Biochemist: Which surface does the nanobody cover on this target, an acyl carrier protein from Actinomycetes?

The target sequence is: MTAVQSDTLQALKEIVDEVAGVPAEDITPESSFIDDLGMDSLTIVSLFVLIQRRFGTDVPNAVFDRLTTVGQAVAYLEHGEIPA

The starting nanobody is: EVQLVESGGRLVRTGGSLRLSCAASGFTVNNYVIGWFRQAPGKEREVVAAIFGGDDDRWHADFVKGRFTISRDNAKNTVYLQMNSLKPEDTAVYYCAARSVGRGSEKERYWGQGTQVTVSS

A model of the two together, with the target as the first chain:
Amino acid sequence: MTAVQSDTLQALKEIVDEVAGVPAEDITPESSFIDDLGMDSLTIVSLFVLIQRRFGTDVPNAVFDRLTTVGQAVAYLEHGEIPA
Amino acid sequence: EVQLVESGGRLVRTGGSLRLSCAASGFTVNNYVIGWFRQAPGKEREVVAAIFGGDDDRWHADFVKGRFTISRDNAKNTVYLQMNSLKPEDTAVYYCAARSVGRGSEKERYWGQGTQVTVSS
Repeated sequence: MTAVQSDTLQALKEIVDEVAGVPAEDITPESSFIDDLGMDSLTIVSLFVLIQRRFGTDVPNAVFDRLTTVGQAVAYLEHGEIPA
Repeated sequence: EVQLVESGGRLVRTGGSLRLSCAASGFTVNNYVIGWFRQAPGKEREVVAAIFGGDDDRWHADFVKGRFTISRDNAKNTVYLQMNSLKPEDTAVYYCAARSVGRGSEKERYWGQGTQVTVSS
């Protein structure tokens, strides 16, 4: 599935840059929060708190655990899609 | 100089309640994400709850949802963890941690020294 270039993707990259210090141009939809972006538990929680603030979207904990890549988070924020 | 000091940990019975405090100094809690973590013997440290400093944005782990509530008192620059319906599985050292939300030179993460919570059967 091809991610749509969107305000959502760009905003998410800015948040990731903010919490993890990775430049937005180095982030792709395939980037894993833990494995590629090096996020620890507090950083990941920080990410989701900022997502909820920026997008006004509550991210349930069950969903939180399943969103492992940037693209998955975008799909959830735009369409409510939860990875299998 | 940033300091986080936890307090309130003690021995309580199953079903009991306890409130932990995390007193912050050297920064205002508004510009930080403040989290409670716990580590039981032989287990990895795990995040319990977090609060974003400027608003009511809160997060709670599923294993404490409905039982634990994170809150903030800005006048005291203090974050709390209210723990109700305690179970023996909640026995752990509880840590307060703070991380700045911003760019630049910060890898600023601060940890308190921890407070022991023991829940007896």

Structural biologist: It covers a mostly helical surface. The target's L42, V45, V49 and L50 form a hydrophobic strip, with T43 and S46 among them and the charged D40 and R53 at either end. Alongside lies the target segment from D17 to G21, where another helix runs into a loop. All the structures and binding effects here are model predictions, so experiments might show something different. Numbering is sequential along each chain and follows no antibody scheme.

Biochemist: What does F52V do in the binder's CDR2?

Structural biologist: It scores about level with the start, which remains the parent sequence, the best design so far. The binder's F52 rests against the target's V49, L50 and R53, whereas valine reaches only V49. The ring's wider contacts therefore seem to bring little net benefit.

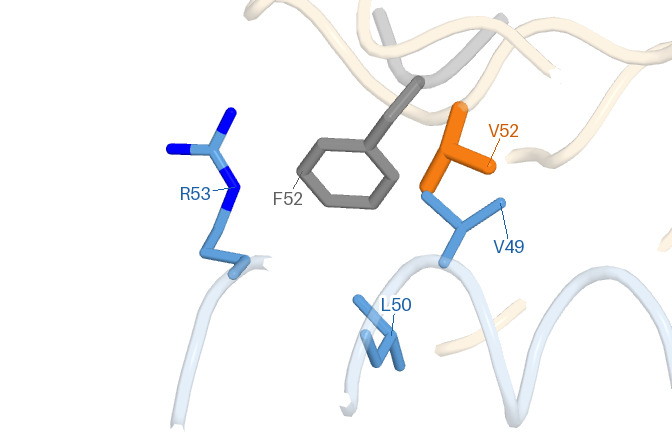
Binder mutation F52V is shown with the old side chain in gray, the new one in orange and the target's V49, L50 and R53 in blue. The close-ups each come from a single predicted structure, whose polar contacts are dashed; some don't hold up in repeat predictions, and the text doesn't count them.

Biochemist: And R99W, in CDR3?

Structural biologist: The predicted effect is positive, and this variant becomes the parent sequence. Arginine hydrogen-bonds to the target's V19 backbone and to T43, and lies against L42 and T43. Tryptophan instead covers L42 and V45, with hydrogen bonds to the L42 backbone and S46. Elsewhere, the binder's G102 gains a backbone hydrogen bond with the target's V19, and the binder's D62 leaves the target's N61. An uncharged side chain may suit this partly hydrophobic site better than arginine.

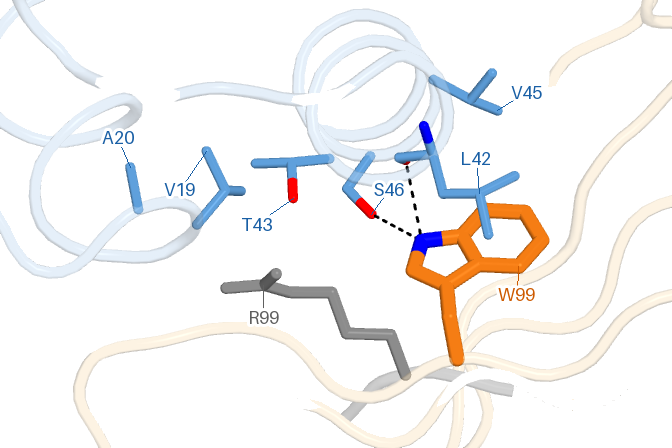
Binder mutation R99W is shown with the target's V19, A20, L42, T43, V45 and S46.

Biochemist: What about G53P in CDR2 together with W99H?

Structural biologist: The pair is superior by the score, so both are carried forward. Neither glycine nor proline at binder position 53 makes a steady target contact here. Histidine trades the tryptophan's contacts for a hydrogen bond to the target's V19 backbone.

The nanobody also shifts. Its V33 meets the target's L42, its V47 moves from the target's V45 to S41, and its W59 settles on V45. The binder's F52 loses the target's L50, and its K65 loses a salt bridge to the target's D58. Proline might stiffen CDR2, but the gain cannot be assigned to either mutation alone.

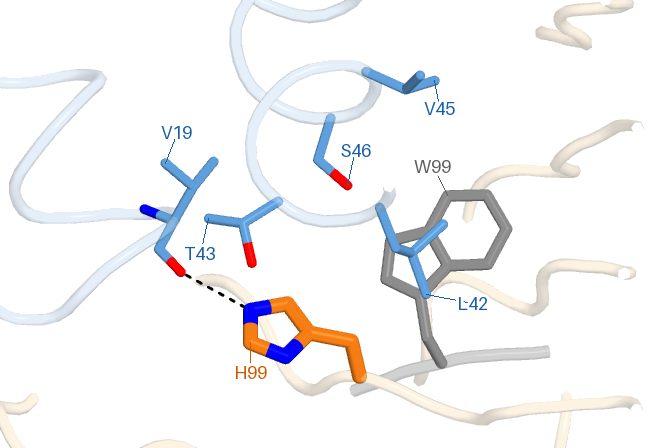
Binder mutation W99H is shown with the target's V19, L42, T43, V45 and S46.

Biochemist: How does F52A fare?

Structural biologist: The modelled interface improves, and F52A joins the parent sequence. Phenylalanine at this stage contacts the target's S46 and V49, and alanine keeps only V49. The binder's V33 moves from the target's L42 onto S46 and V49, its F37 replaces its V47 against the target's S41, and its W59 loses a hydrogen bond to the target's N61. Removing the ring may let neighbouring residues settle against the helix. Valine gives no such gain, but it is larger and sits in a different background.

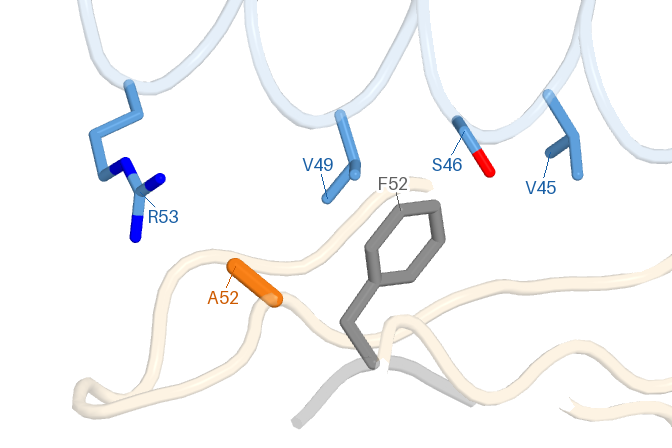
Binder mutation F52A is shown with the target's V45, S46, V49 and R53.

Biochemist: What happens with G102N in CDR3?

Structural biologist: The score is essentially unchanged, so glycine stays. Its backbone hydrogen-bonds to the backbone of the target's E18, while asparagine only grazes that residue. The bond appears to be dispensable.

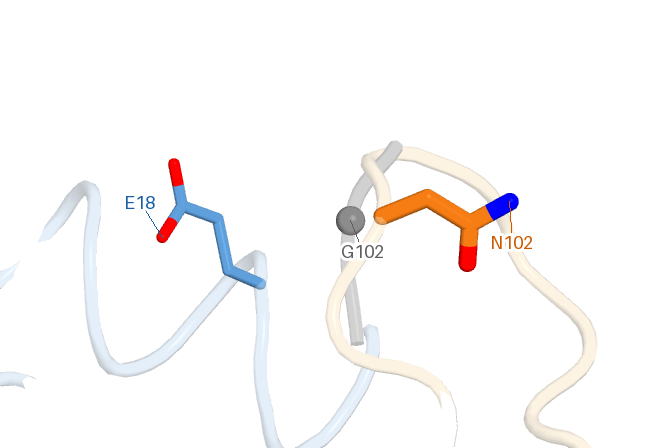
Binder mutation G102N is shown beside the target's E18.

Biochemist: And H99L?

Structural biologist: The predicted effect is neutral, and the parent sequence keeps histidine. H99 now nestles among the target's V19, L42, T43 and S46, hydrogen-bonding to the V19 backbone and S46. Leucine retains just the packing against L42 and T43. Contacts also rearrange further away: the binder's R58 and D62 gain backbone hydrogen bonds to the target's Q52 and N61, while its D55 loses a salt bridge to the target's R53. These changes may offset one another, or histidine's hydrogen bonds may add little.

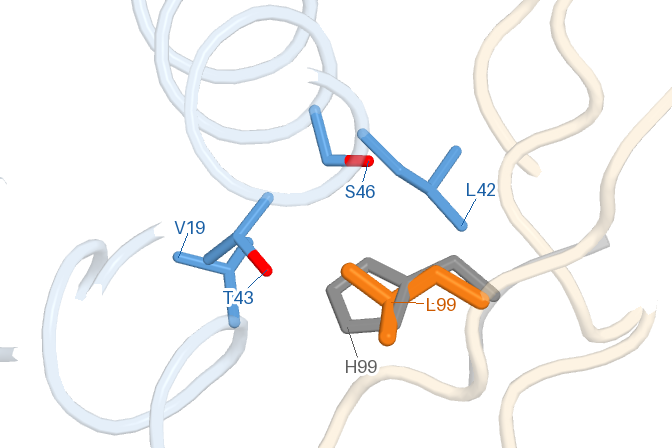
Binder mutation H99L is shown with the target's V19, L42, T43 and S46.

Biochemist: What comes of combining V33L in CDR1 with V101Y in CDR3?

Structural biologist: That variant scores far below the parent sequence and is dropped. Leucine touches the target's S46 and V49 just as valine does, and tyrosine adds the target's E18 and S46 to the existing contacts with V19 and L50. However, the binder's A50 and A52 come away from the target's V45 and V49, and its P53 loses a backbone hydrogen bond to the target's R53. The extra bulk plausibly props CDR2 off the helix, though either mutation or both could be responsible.

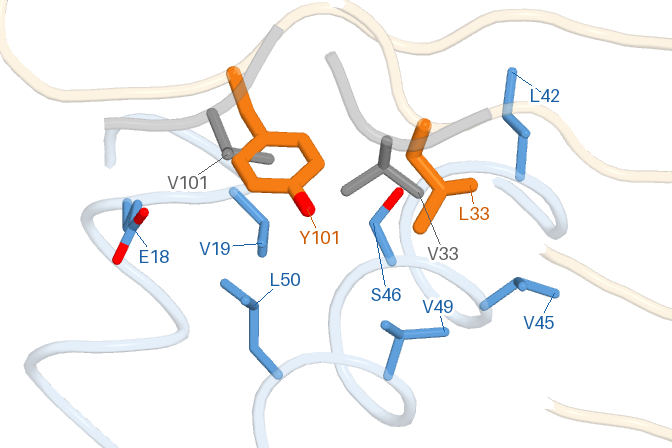
Binder mutations V33L and V101Y are shown with target residues including E18, V19, S46, V49 and L50.

Biochemist: How about R109Y in CDR3?

Structural biologist: It is predicted to destabilize the complex, so arginine stays. R109 forms a salt bridge with the target's D40, lies along L42 and hydrogen-bonds to T43. Tyrosine preserves only the L42 contact. Losing the polar interactions is the likely cost, although the salt bridge from the binder's D55 to the target's R53 also disappears.

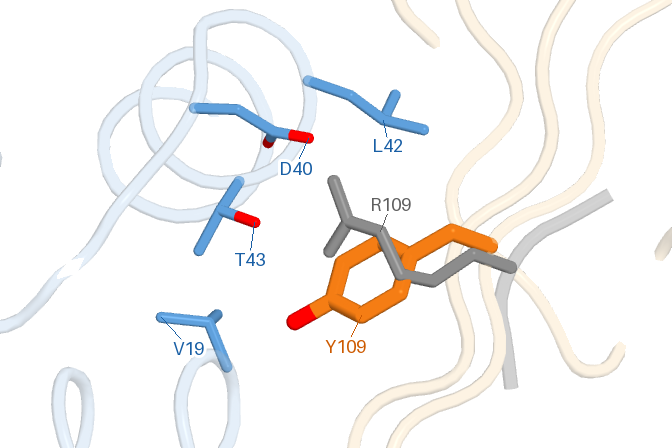
Binder mutation R109Y is shown with the target's V19, D40, L42 and T43.

Biochemist: And R109M at the same position?

Structural biologist: This variant is inferior by the score and is set aside. Methionine rests against the target's D40 and L42, but supplies neither the salt bridge nor the hydrogen bond to T43. A long, flexible side chain apparently cannot stand in for arginine's charged tip.

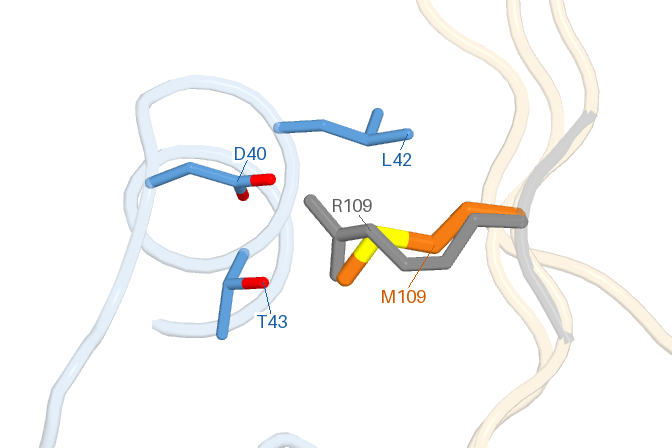
Binder mutation R109M is shown with the target's D40, L42 and T43.

Biochemist: What does E108Y do together with R109E?

Structural biologist: The modelled interface deteriorates, and neither is kept. Binder position 108 has no lasting target contact with either side chain. Glutamate at 109 still touches the target's L42 and hydrogen-bonds to T43, but puts a negative charge beside D40. The mutations are not separated here, yet the lost salt bridge is common to every replacement of R109, which suggests that the charge matters.

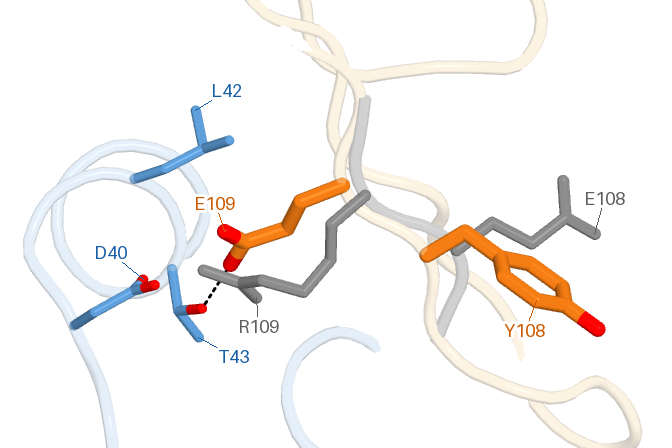
Binder mutations E108Y and R109E are shown with the target's D40, L42 and T43.

Biochemist: What about A98I in CDR3?

Structural biologist: The predicted effect is negative, so alanine remains. Both side chains only brush the target's L42, and the binder's A52 loses contact with the target's V49. The contacts at position 98 do not explain the result.

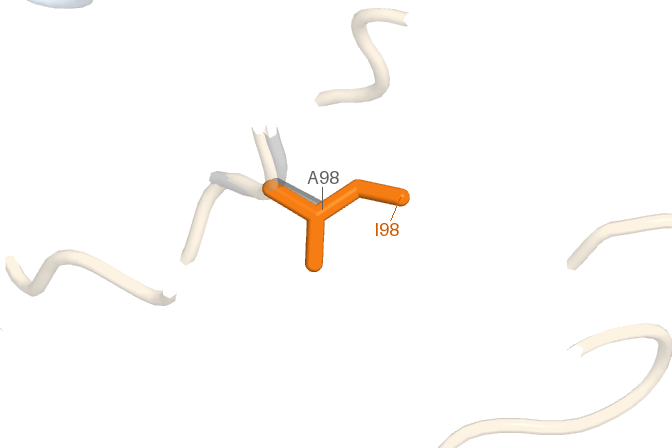
Binder mutation A98I is shown with no target residue near enough to be drawn.

Biochemist: And S105D, further along that loop?

Structural biologist: It scores on a par with the parent sequence, which stands. Serine skims the target's A20 and G21, and aspartate makes no steady contact, so there seems to be little to lose.

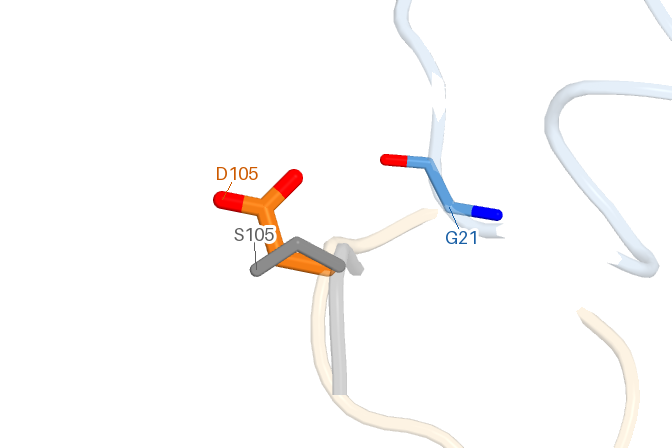
Binder mutation S105D is shown near the target's G21.

Biochemist: How does G104K compare?

Structural biologist: The score hardly moves, and glycine is retained. It has only a glancing contact with the target's G21, and lysine finds no stable partner on the target for its charge.

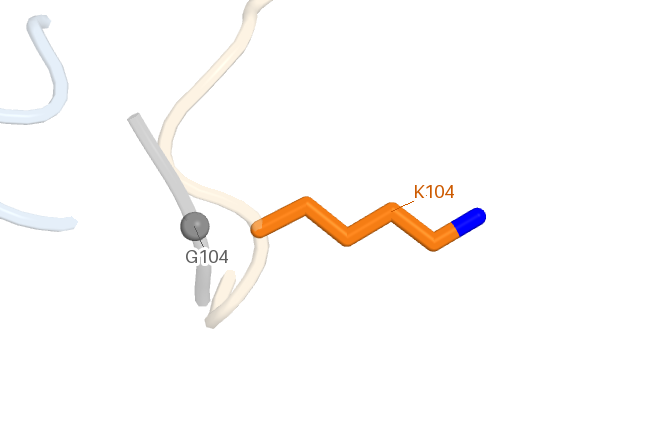
Binder mutation G104K is shown with no target residue close enough to appear.

Biochemist: What is the effect of H99Y?

Structural biologist: It is predicted to be neutral, so histidine stays. Tyrosine keeps the hydrogen bond to the target's V19 backbone and the packing against V19, L42, T43 and S46, but lacks the hydrogen bond to S46. The binder's K107 also stops packing against the target's V19 and A20, and its D55 loses the salt bridge to the target's R53. Taken with leucine, this suggests that position 99 accepts quite different uncharged side chains.

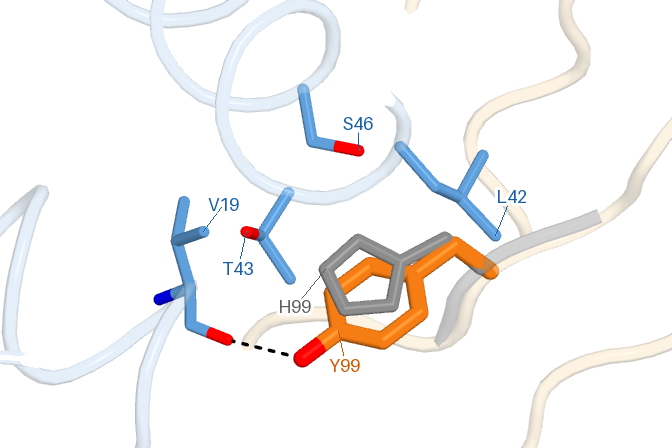
Binder mutation H99Y is shown with the target's V19, L42, T43 and S46.

Biochemist: And D57V in CDR2?

Structural biologist: It is predicted to stabilize the complex and enters the parent sequence. In the starting design, D57 forms a salt bridge with the target's R53, but by this stage it merely lies against it. Valine contacts both the target's Q52 and R53, although the binder's A52 loses the target's V49. A nonpolar group probably suits the carbon stems of those long side chains, and avoids partly burying an unpaired charge.

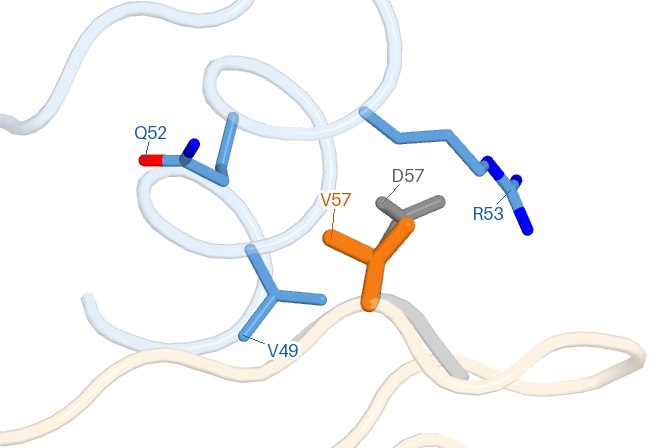
Binder mutation D57V is shown with the target's V49, Q52 and R53.

Biochemist: What does G102V do?

Structural biologist: It scores about the same as the parent sequence and is not adopted. Valine gives up the backbone hydrogen bond and touches the target's E18 only lightly. The binder's R103 gains packing against the target's D17 and E18, which may compensate, while its D55 loses the salt bridge to the target's R53. As with asparagine, glycine does not seem essential here.

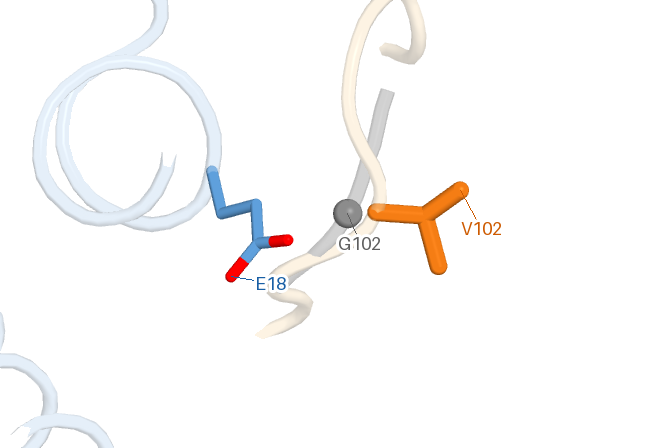
Binder mutation G102V is shown beside the target's E18.

Biochemist: Which design comes out best overall?

Structural biologist: The one carrying F52A, G53P, D57V and R99H. It scores far above the start, and its interface is predicted with confidence.

Its sequence is: EVQLVESGGRLVRTGGSLRLSCAASGFTVNNYVIGWFRQAPGKEREVVAAIAPGDDVRWHADFVKGRFTISRDNAKNTVYLQMNSLKPEDTAVYYCAAHSVGRGSEKERYWGQGTQVTVSS

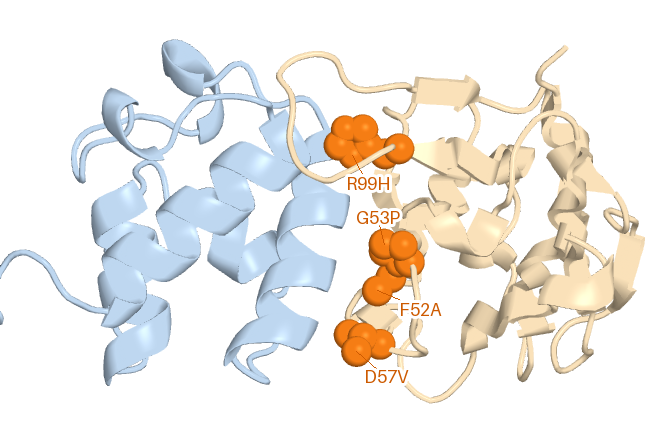
The whole final complex is shown with the target in pale blue, the binder in pale orange and the side chains that differ from the start as orange spheres.

Biochemist: So what does this target want from a binder?

Structural biologist: The predictions favor close hydrophobic cover of the helix, with a positive charge beside the target's D40. The binder's R109 supplies that charge, while its F37, A97 and W111 gather around the target's L42, and its V47, A50 and W59 cover the target's V45. Those packing residues are never varied, so their roles rest on the modelled contacts alone.

On the binder, the predictions favor a sizeable uncharged residue at 99, with histidine, leucine and tyrosine about equal, a small one at 52, and a nonpolar valine at 57. Proline at 53 accompanies a gain without being isolated, and positions 102, 104 and 105 tolerate the mutations tried. The changes to avoid, by these predictions, are removing or reversing the charge at 109, putting a bulky isoleucine at 98, and enlarging V33 and V101 together.